How does a small protein hold on to a surface where greasy side chains sit right beside charged ones? Covering the hydrocarbon can pay, but covering a charge is costly unless something replaces the water it loses. Our target, an Rrf2 family transcriptional regulator from an unclassified Candidatus Omnitrophota bacterium, offers such a patchwork of helices and loops, and our binder is a nanobody. Every structure and binding effect here is a computational prediction, and none has been measured in a laboratory.

Here is the target, possibly one domain of the full protein: MKISAKTEYACQALLELALHWPKVEPVQINTIADKHKISLKFLPHILLQLKQFGYVESSRGQKGGYLLAKSPKEISLVDVVTHFNDLKIKGPVQRSKGKVGNVLAAIWEETDQVLLNHLKNINFEDIAQRERKLTKIPMYTI

And here is the starting nanobody: QVQLVESGGGLVQVGGSLRLSCVVSGSDFILSSIGWYRQAPGKRREMVADIFVSGSINYAGSVKGRFTISRDNAKKTSYLQMNNVKPEDTGVYYCRLVNGKEYWGQGTQVTVSS

Predicted starting complex, target first:
């Protein structure tokens, strides 16, 4: 499994907006791009797709920008990632089509389900809370 | 090879009901979002409903309260239940599967008559 740059950018944009929730002041695209080092070449298209999914609202004008359209609790990580990424864990060679009882194929399918269940249980409020904790944790030698 | 096969289209009277099915093969259905889109003659294809991997659902405003999308992961099938249909619901209905790549079915015709 390989996470694409587009997938990471989409998650970083949503994280930035989640960090501003529930504030009503729109976040400018340059703020998102600068903070997360996202190319302005890709970010507008990604935000458009997130708007089409109902995750993001935009506003126009000099004070325009982006806001979450819903609570970050309602934005599951798995739904964002599966839009932009193939999460299947096997490499470029497809498993045998139609085979039943192949032990390795069954193990990979079970592993895919574990991955899905893990990502299903993470929403953008969880991610935002982890981010806030990391910025407040003192650095110690263990 | 990924295949999406829609069925259940046809002629339906205004106010009636119709159920569309989309059977998916050759892809990891559980790892994919699935949706229904429609295209009326001379118009752009528009979203009708999406159901995501988590089970969360998004509807177009024009169908909300009348249509219901669902998925059966064991049967690798999505359903679109169309209730209280209107003339503007006429069009070709397409199933779309997304998992980093986008796949479309060939479509099924729905015609709403008075």
């Amino acid at each position: 499994m390989k996470i694409s740059a587009k997938t990471e950018y989409a998650c970083q944009a949503l994280l930035e907006l989640a960090l501003h929730w529930p504030k009503v002041e729109p976040v400018q695209i340059n703020t998102i791009a600068d903070k997360h080092k996202i190319s302005l070449k890709f970010l507008p298209h990604i935000l458009l797709q997130l708007k089409q999914f109902g995750y993001v609202e935009s506003s126009r004008g000099q004070k325009g920008g982006y806001l979450l359209a819903k609570s970050p609790k309602e934005i599951s990580l798995v739904d964002v990632v599966t839009h932009f990424n193939d999460l299947k864990i096997k490499g470029p060679v497809q498993r045998s089509k139609g085979k039943v009882g192949n032990v390795l194929a069954a193990i990979w399918e079970e592993t895919d389900q574990v991955l899905l269940n893990h990502l299903k249980n993470i929403n953008f409020e969880d991610i935002a809370q982890r981010e806030r904790k990391l910025t407040k944790i003192p650095m110690y030698t263990i | 090879q990924v295949q999406l096969v829609e069925s259940g289209g046809g002629l339906v009277q205004v106010g009636g009901s119709l159920r569309l099915s989309c059977v998916v093969s050759g892809s990891d259905f559980i790892l994919s979002s699935i949706g229904w889109y429609r295209q009326a003659p001379g118009k752009r294809r528009e979203m009708v409903a999406d159901i995501f991997v988590s089970g969360s659902i998004n509807y177009a405003g024009s169908v909300k309260g009348r249509f219901t999308i669902s998925r059966d992961n064991a049967k690798k099938t999505s359903y679109l239940q169309m209730n209280n249909v209107k003339p503007e619901d006429t069009g070709v209905y397409y199933c779309r599967l997304v998992n980093g790549k986008e796949y479309w079915g060939q479509g099924t015709q729905v015609t709403v008559s008075s």

Numbering runs sequentially along each chain, with no antibody scheme. The binder's CDR1 loop lies against target Lys88, Asp112 and Leu116. CDR2 covers target Val78, Asp79 and Thr82, while CDR3 runs alongside target Thr82, His83 and Asp86. In each round, a script edits the best design so far, which we call the template.

## Round 1: CDR2 and CDR3

Predicted binding after Phe52→Asn + Asn99→Asp + Gly100→Ser: sharply reduced. In the template, binder Phe52 rests against target Asp79, while Asn99 and Gly100 make backbone hydrogen bonds with target Asp86, Thr82 and His83. The variant has no reliable docked position. Losing a ring, putting an acid near Asp86 and crowding the backbone could each hurt, and we cannot separate them.

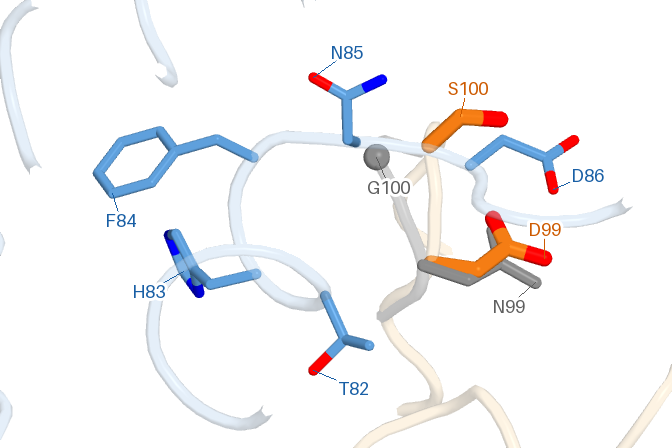
Gly100→Ser and Asn99→Asp, laid onto the template's pose near target Thr82, His83 and Asp86, with old side chains gray, new ones orange and target residues blue. Only one of the repeated predictions is pictured each time, with dashes for its possible hydrogen bonds; the text counts only contacts that most of the models share.

## Round 2: Position 31

We look at Leu31→Tyr. The predicted call: essentially no change in binding. This CDR1 leucine touches target Lys88, Asp112 and Leu116, and the tyrosine keeps only Leu116. Binder Asn99 also loses its backbone bond to target Asp86. The contacts don't explain why these losses cost so little. We keep the template.

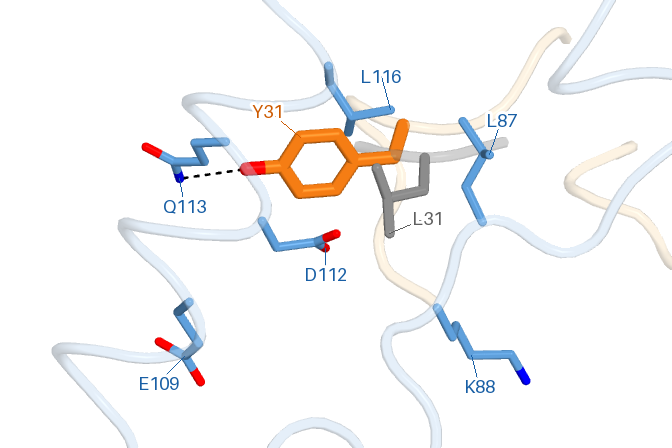
Leu31→Tyr near target Lys88, Asp112 and Leu116.

## Round 3: Position 31

Leu31→Arg is predicted to weaken binding severely. Arginine might pair with target Asp112, but the model cannot settle on a complex. Plausibly, a positive charge is unwelcome in the space leucine filled, between target Lys88 and the nonpolar Leu116.

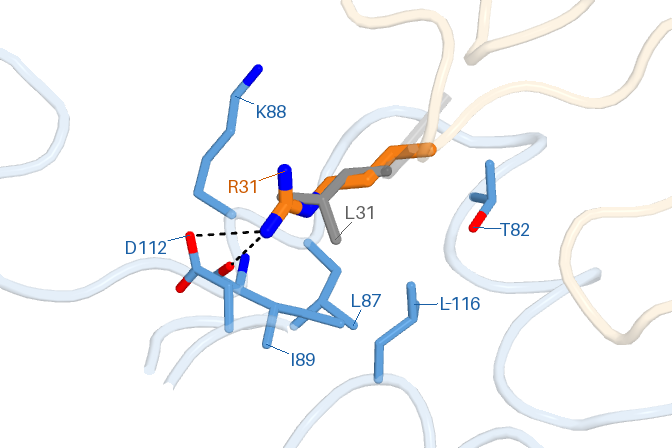
Leu31→Arg near target Lys88, Asp112 and Leu116.

## Round 4: CDR2 and CDR3

Modelled binding after Val53→Ala + Asn58→Gln + Gly100→Phe: greatly reduced. Binder Val53 nestles against target Val78 and Thr82, Asn58 just grazes target Gln52 and Phe53, and Gly100 lies backbone to backbone with the target. No convincing pose survives. Trimming the valine and replacing glycine with a ring are both suspects, though neither is isolated here.

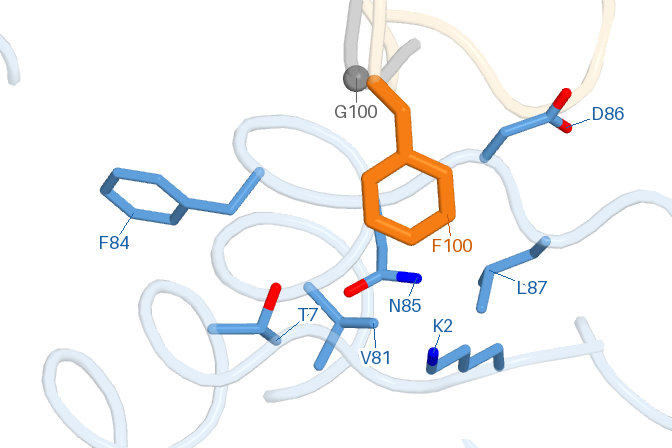
Gly100→Phe, laid onto the template's pose near target Phe84, Asn85 and Asp86.

## Round 5: CDR1 and CDR2

Next comes Ile30→Tyr + Val53→Asp + Ser54→Asn. The predicted call: much weaker binding. Binder Ile30 normally leans on target Leu116, while Val53 and Ser54 both hydrogen-bond to target Asp79. The variant's placement is uncertain. An aspartate beside Asp79 could repel it, but the other edits may share the blame.

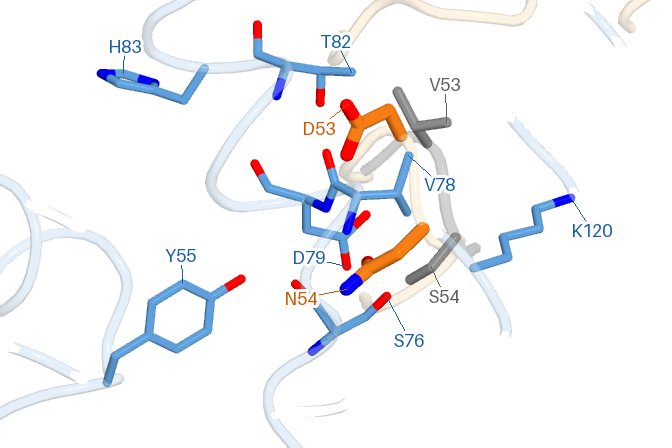
Val53→Asp and Ser54→Asn, laid onto the template's pose near target Val78, Asp79 and Thr82.

## Round 6: Position 28

Asp28→Trp is predicted to weaken binding. Binder Asp28 forms a salt bridge with target Lys88, although it also sits near the like charge of target Asp112. Tryptophan removes both attraction and repulsion, and leaves no trustworthy pose. Its bulk may matter as much as the missing charge.

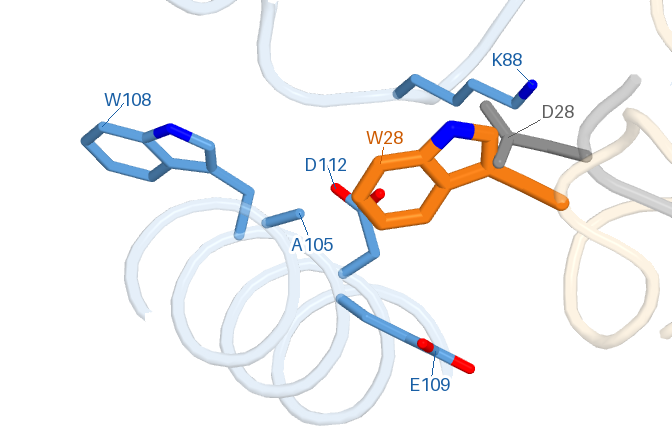
Asp28→Trp near target Lys88, Glu109 and Asp112.

## Round 7: Position 54

Computed binding after Ser54→Gly: sharply reduced. Binder Ser54 grips target Asp79 through both its backbone and its hydroxyl, a classic way to satisfy a carboxylate. Glycine removes the hydroxyl and loosens the loop, which probably explains why the model finds no dependable complex.

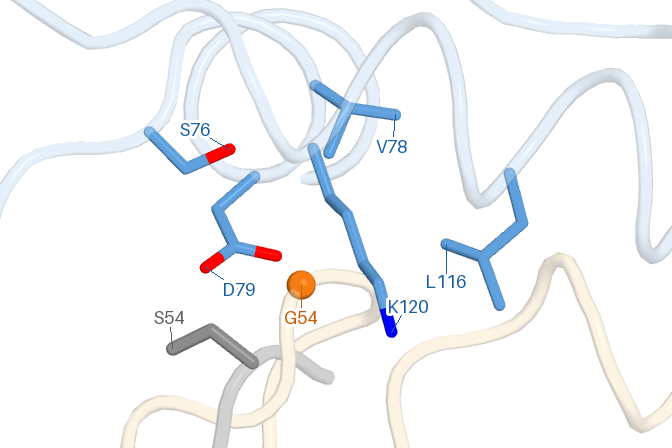
Ser54→Gly near target Ser76, Val78 and Asp79.

## Round 8: Position 58

We turn to Asn58→Arg. The predicted call: stronger binding. Where asparagine hardly reaches the target, arginine hydrogen-bonds to the backbone of target Gln52 and Phe53 and lies against Phe53. Its length and its hydrogen-bond donors seem well suited to those backbone carbonyls.

The rest of the interface adjusts, and binder Phe52 gains contact with target His83. Binder Asp28 loses its salt bridge, Ser56 its bond to target Asp79, and Gly100 its bond to target His83. Even with those losses, this becomes the template.

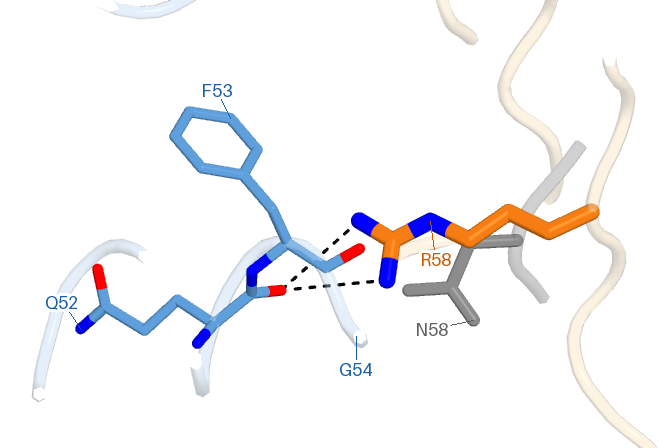
Asn58→Arg near target Gln52, Phe53 and Gly54.

## Round 9: Position 100

Gly100→Thr is predicted to weaken binding drastically. The binder's glycine makes a backbone hydrogen bond with target Thr82, and with threonine we get no credible pose. This time the edit stands alone. Together with the serine and phenylalanine variants, it suggests that this close approach needs glycine's small size or backbone freedom.

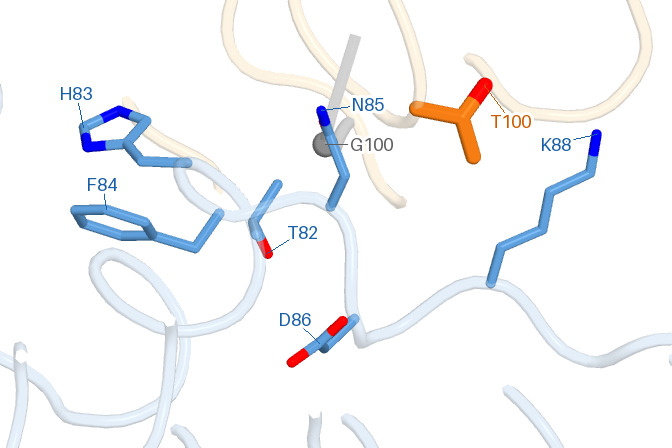
Gly100→Thr near target Thr82, His83 and Asn85.

## Round 10: Position 31

Predicted binding after Leu31→Tyr, now alongside Arg58: improved. In this template, the leucine touches target Lys88 and Leu116. Tyrosine keeps both, adds target Leu87 and Asp112, and hydrogen-bonds to Asp112. A ring with a polar tip suits such a mixed surface.

Why was the same edit neutral in round 2? Perhaps the adjustments that come with Arg58 let the ring sit differently. Tyr31 joins the template.

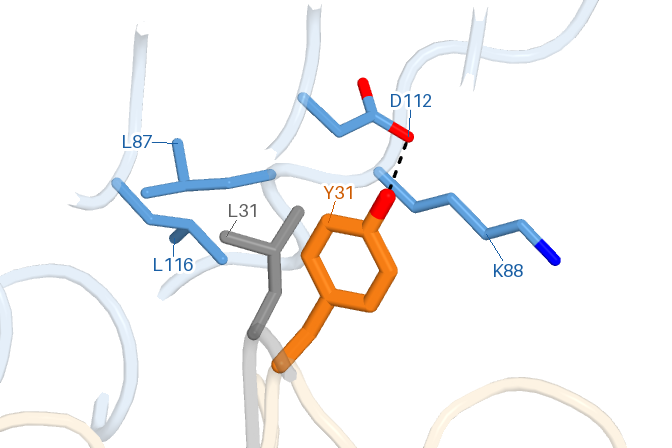
Leu31→Tyr near target Leu87, Lys88, Asp112 and Leu116.

## Round 11: Position 52

Now consider Phe52→Leu. The predicted call: far weaker binding. The binder's ring spans target Asp79 and His83. Leucine keeps Asp79 and reaches target Phe53, but loses His83, while binder Arg58 lets go of the target Gln52 backbone. Being hydrophobic is apparently not enough here, and reaching His83 may be what counts.

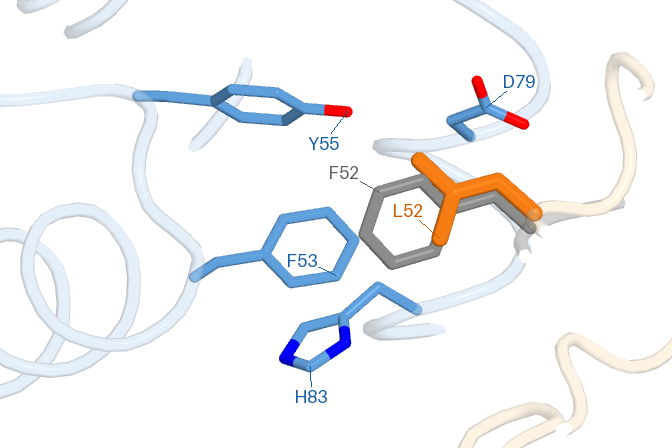
Phe52→Leu near target Phe53, Asp79 and His83.

## Round 12: Position 98

Val98→Thr is predicted to weaken binding. This CDR3 valine presses on target His83, whereas threonine only brushes it and nearby target Phe53 and Thr82. The side chains have nearly the same shape, so the likely cost is trading a methyl for a hydroxyl that finds no partner on the target.

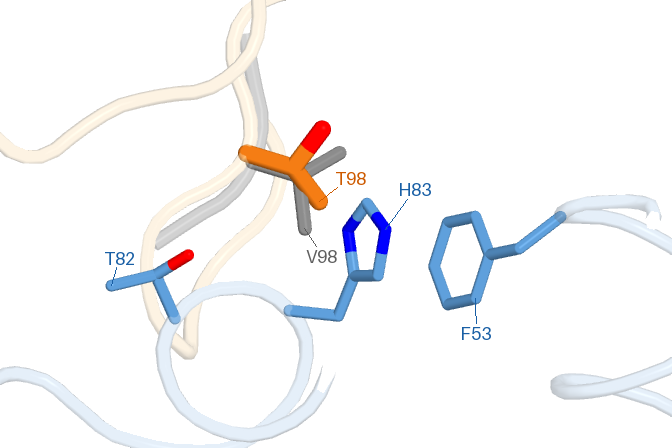
Val98→Thr near target Phe53, Thr82 and His83.

## Round 13: Position 27

Modelled binding after Ser27→Gly: about the same. Neither residue holds a lasting contact with the target in this comparison, so there seems little to gain or lose. The template keeps its serine.

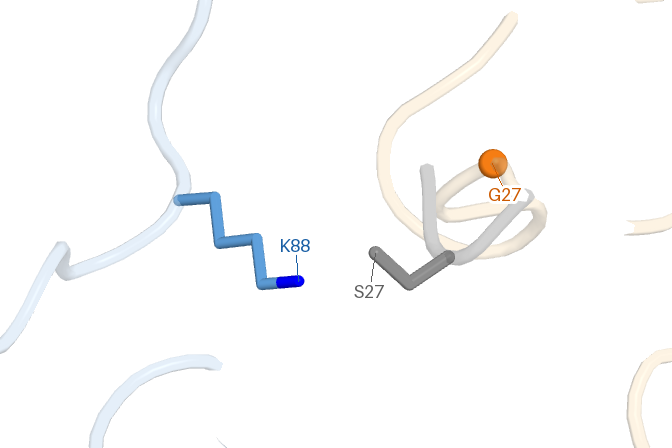
Ser27→Gly near target Lys88.

## Round 14: Position 53

We look at Val53→His. The predicted call: a large loss of binding. The binder's valine fits against target Val78 and Thr82 while its backbone bonds to target Asp79. Histidine yields no well-defined complex, presumably because a larger, polar ring cannot occupy that snug spot.

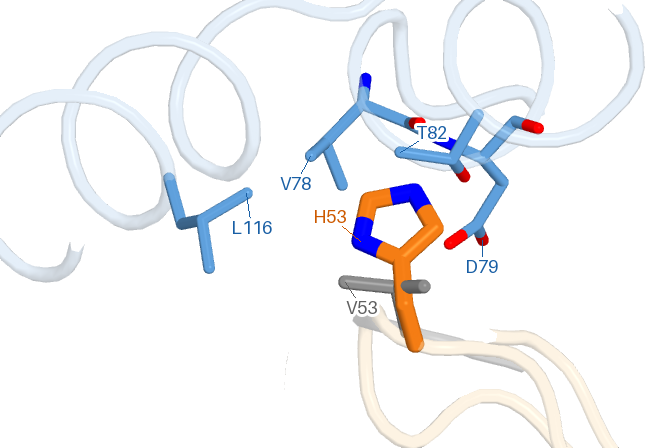
Val53→His, laid onto the template's pose near target Val78, Asp79 and Thr82.

## Round 15: CDR1 and CDR2

Asp28→Ile + Ser32→Ala + Ser56→Asn is predicted to improve binding. Binder Asp28 by now only skims target Lys88, and neither Ile28 nor either residue at position 32 makes a persistent contact. Ser56 hardly touches target Asp79, whereas Asn56 hydrogen-bonds to the backbone of target Glu74.

Elsewhere, binder Ile30 gains target Glu109, Val98 gains target Phe53, and Asn99 settles against target Asp86. The new hydrogen bond is a tempting explanation, but no edit can claim the credit alone. All three enter the template.

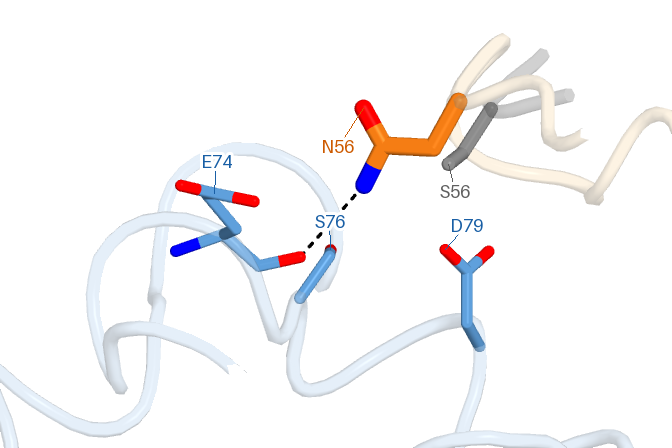
Ser56→Asn near target Glu74, Ser76 and Asp79.

## Round 16: Position 52

Computed binding after Phe52→Glu: reduced. In place of the ring's packing, glutamate hydrogen-bonds to target Tyr55 and His83. But it also brings its negative charge against target Asp79, and binder Val98 loses target Phe53. The new bonds apparently cannot repay the repulsion and the missing ring.

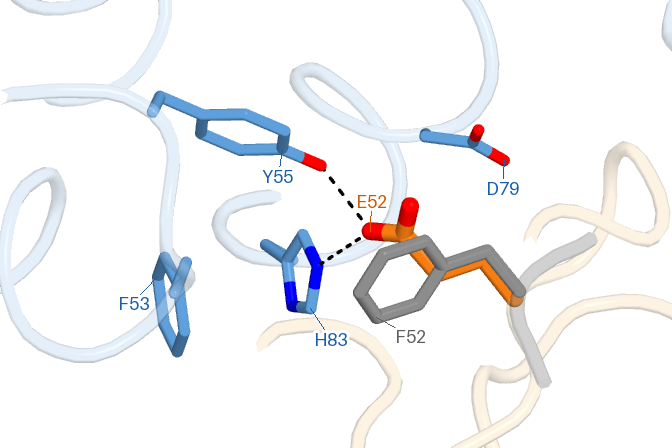
Phe52→Glu near target Tyr55, Asp79 and His83.

## Round 17: CDR1 and CDR2

Next is Tyr31→Phe + Phe52→Tyr + Val53→Leu. The predicted call: much weaker binding. Binder Phe31 retains the packing and adds target Gln113, but cannot hydrogen-bond to target Asp112. Tyr52 keeps target Asp79 and loses His83. Leu53 preserves valine's contacts and extends to target Leu116.

CDR3 changes too: binder Asn99 and Gly100 gain bonds to the backbone of target Leu87 and Asn85, while Val98 leaves target Phe53 and His83. We cannot single out an edit, but these modest substitutions together seem to trade valuable contacts for poorer ones.

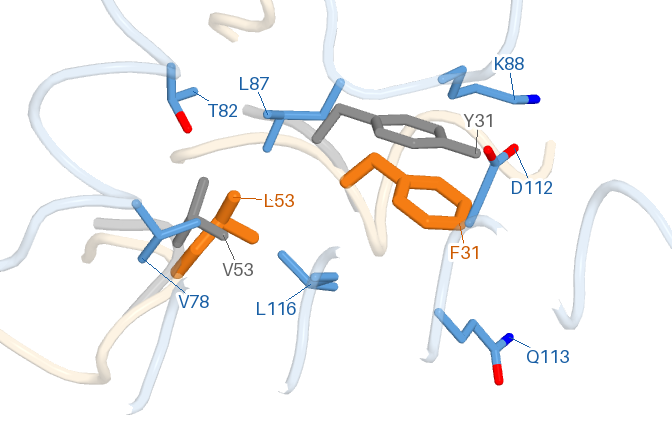
Tyr31→Phe and Val53→Leu near target Val78, Thr82, Asp112 and Leu116.

## Round 18: Position 53

Val53→Gly is predicted to weaken binding greatly. Glycine gives up the packing on target Val78 and Thr82 and the backbone bond to target Asp79. Binder Ile28 picks up target Lys88, and Ile30 moves from target Glu109 to Asp112 and Leu116, while Val98 loses target Phe53. Valine's side chain probably both fills the space and holds the backbone in place.

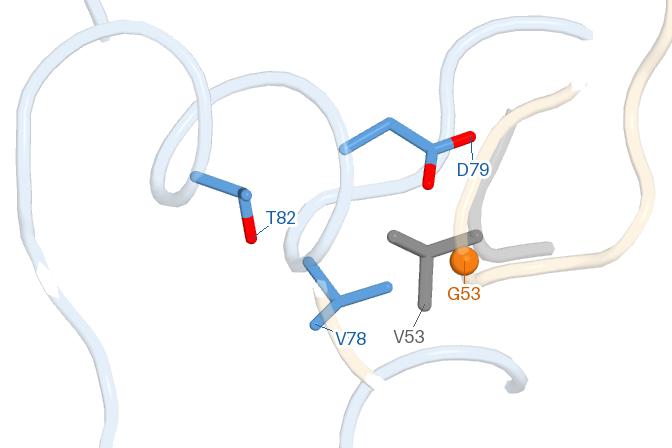
Val53→Gly near target Val78, Asp79 and Thr82.

## What this target wants

The best design is the template from round 15, carrying Asp28→Ile + Leu31→Tyr + Ser32→Ala + Ser56→Asn + Asn58→Arg. It is predicted to bind far better than the start, with a confidently modelled interface.

Its sequence is: QVQLVESGGGLVQVGGSLRLSCVVSGSIFIYASIGWYRQAPGKRREMVADIFVSGNIRYAGSVKGRFTISRDNAKKTSYLQMNNVKPEDTGVYYCRLVNGKEYWGQGTQVTVSS

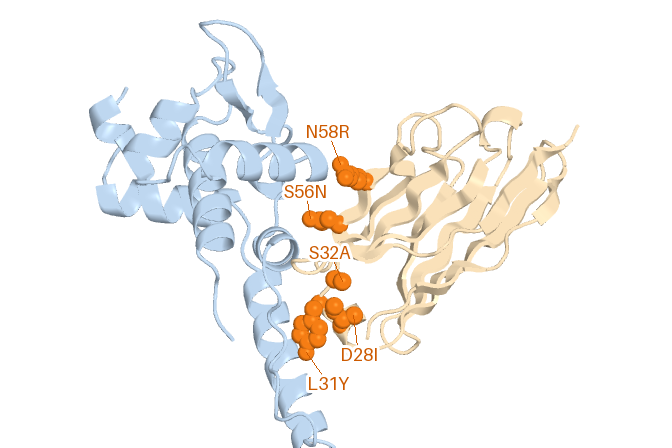
The whole final complex, with the target pale blue, the binder pale orange and the side chains that differ from the start as orange spheres.

At the centre, the predictions favor keeping the binder's CDR2 trio: Phe52 across target Asp79 and His83, a compact, nonpolar Val53 against target Val78 and Thr82, and Ser54 offering its hydroxyl to Asp79. In CDR3, they favor a nonpolar Val98 against target Phe53 and His83, and glycine at position 100, where the backbones meet.

Around that centre, they favor side chains that reach polar partners. Binder Arg58 finds the backbone of target Gln52 and Phe53. With it present, Tyr31 covers target Lys88 and Leu116 while bonding to Asp112. Asn56 reaches the backbone of target Glu74, although its own contribution is untested. Binder position 27 appears tolerant, even though its serine bonds to target Lys88 in the final model.

The predictions argue against an acid facing target Asp79, arginine at binder position 31, tryptophan at 28, a hydroxyl at 98, a side chain at 100, and shrinking or enlarging Val53. What they favor is a closely fitted core left intact, with new hydrogen bonds added around its rim.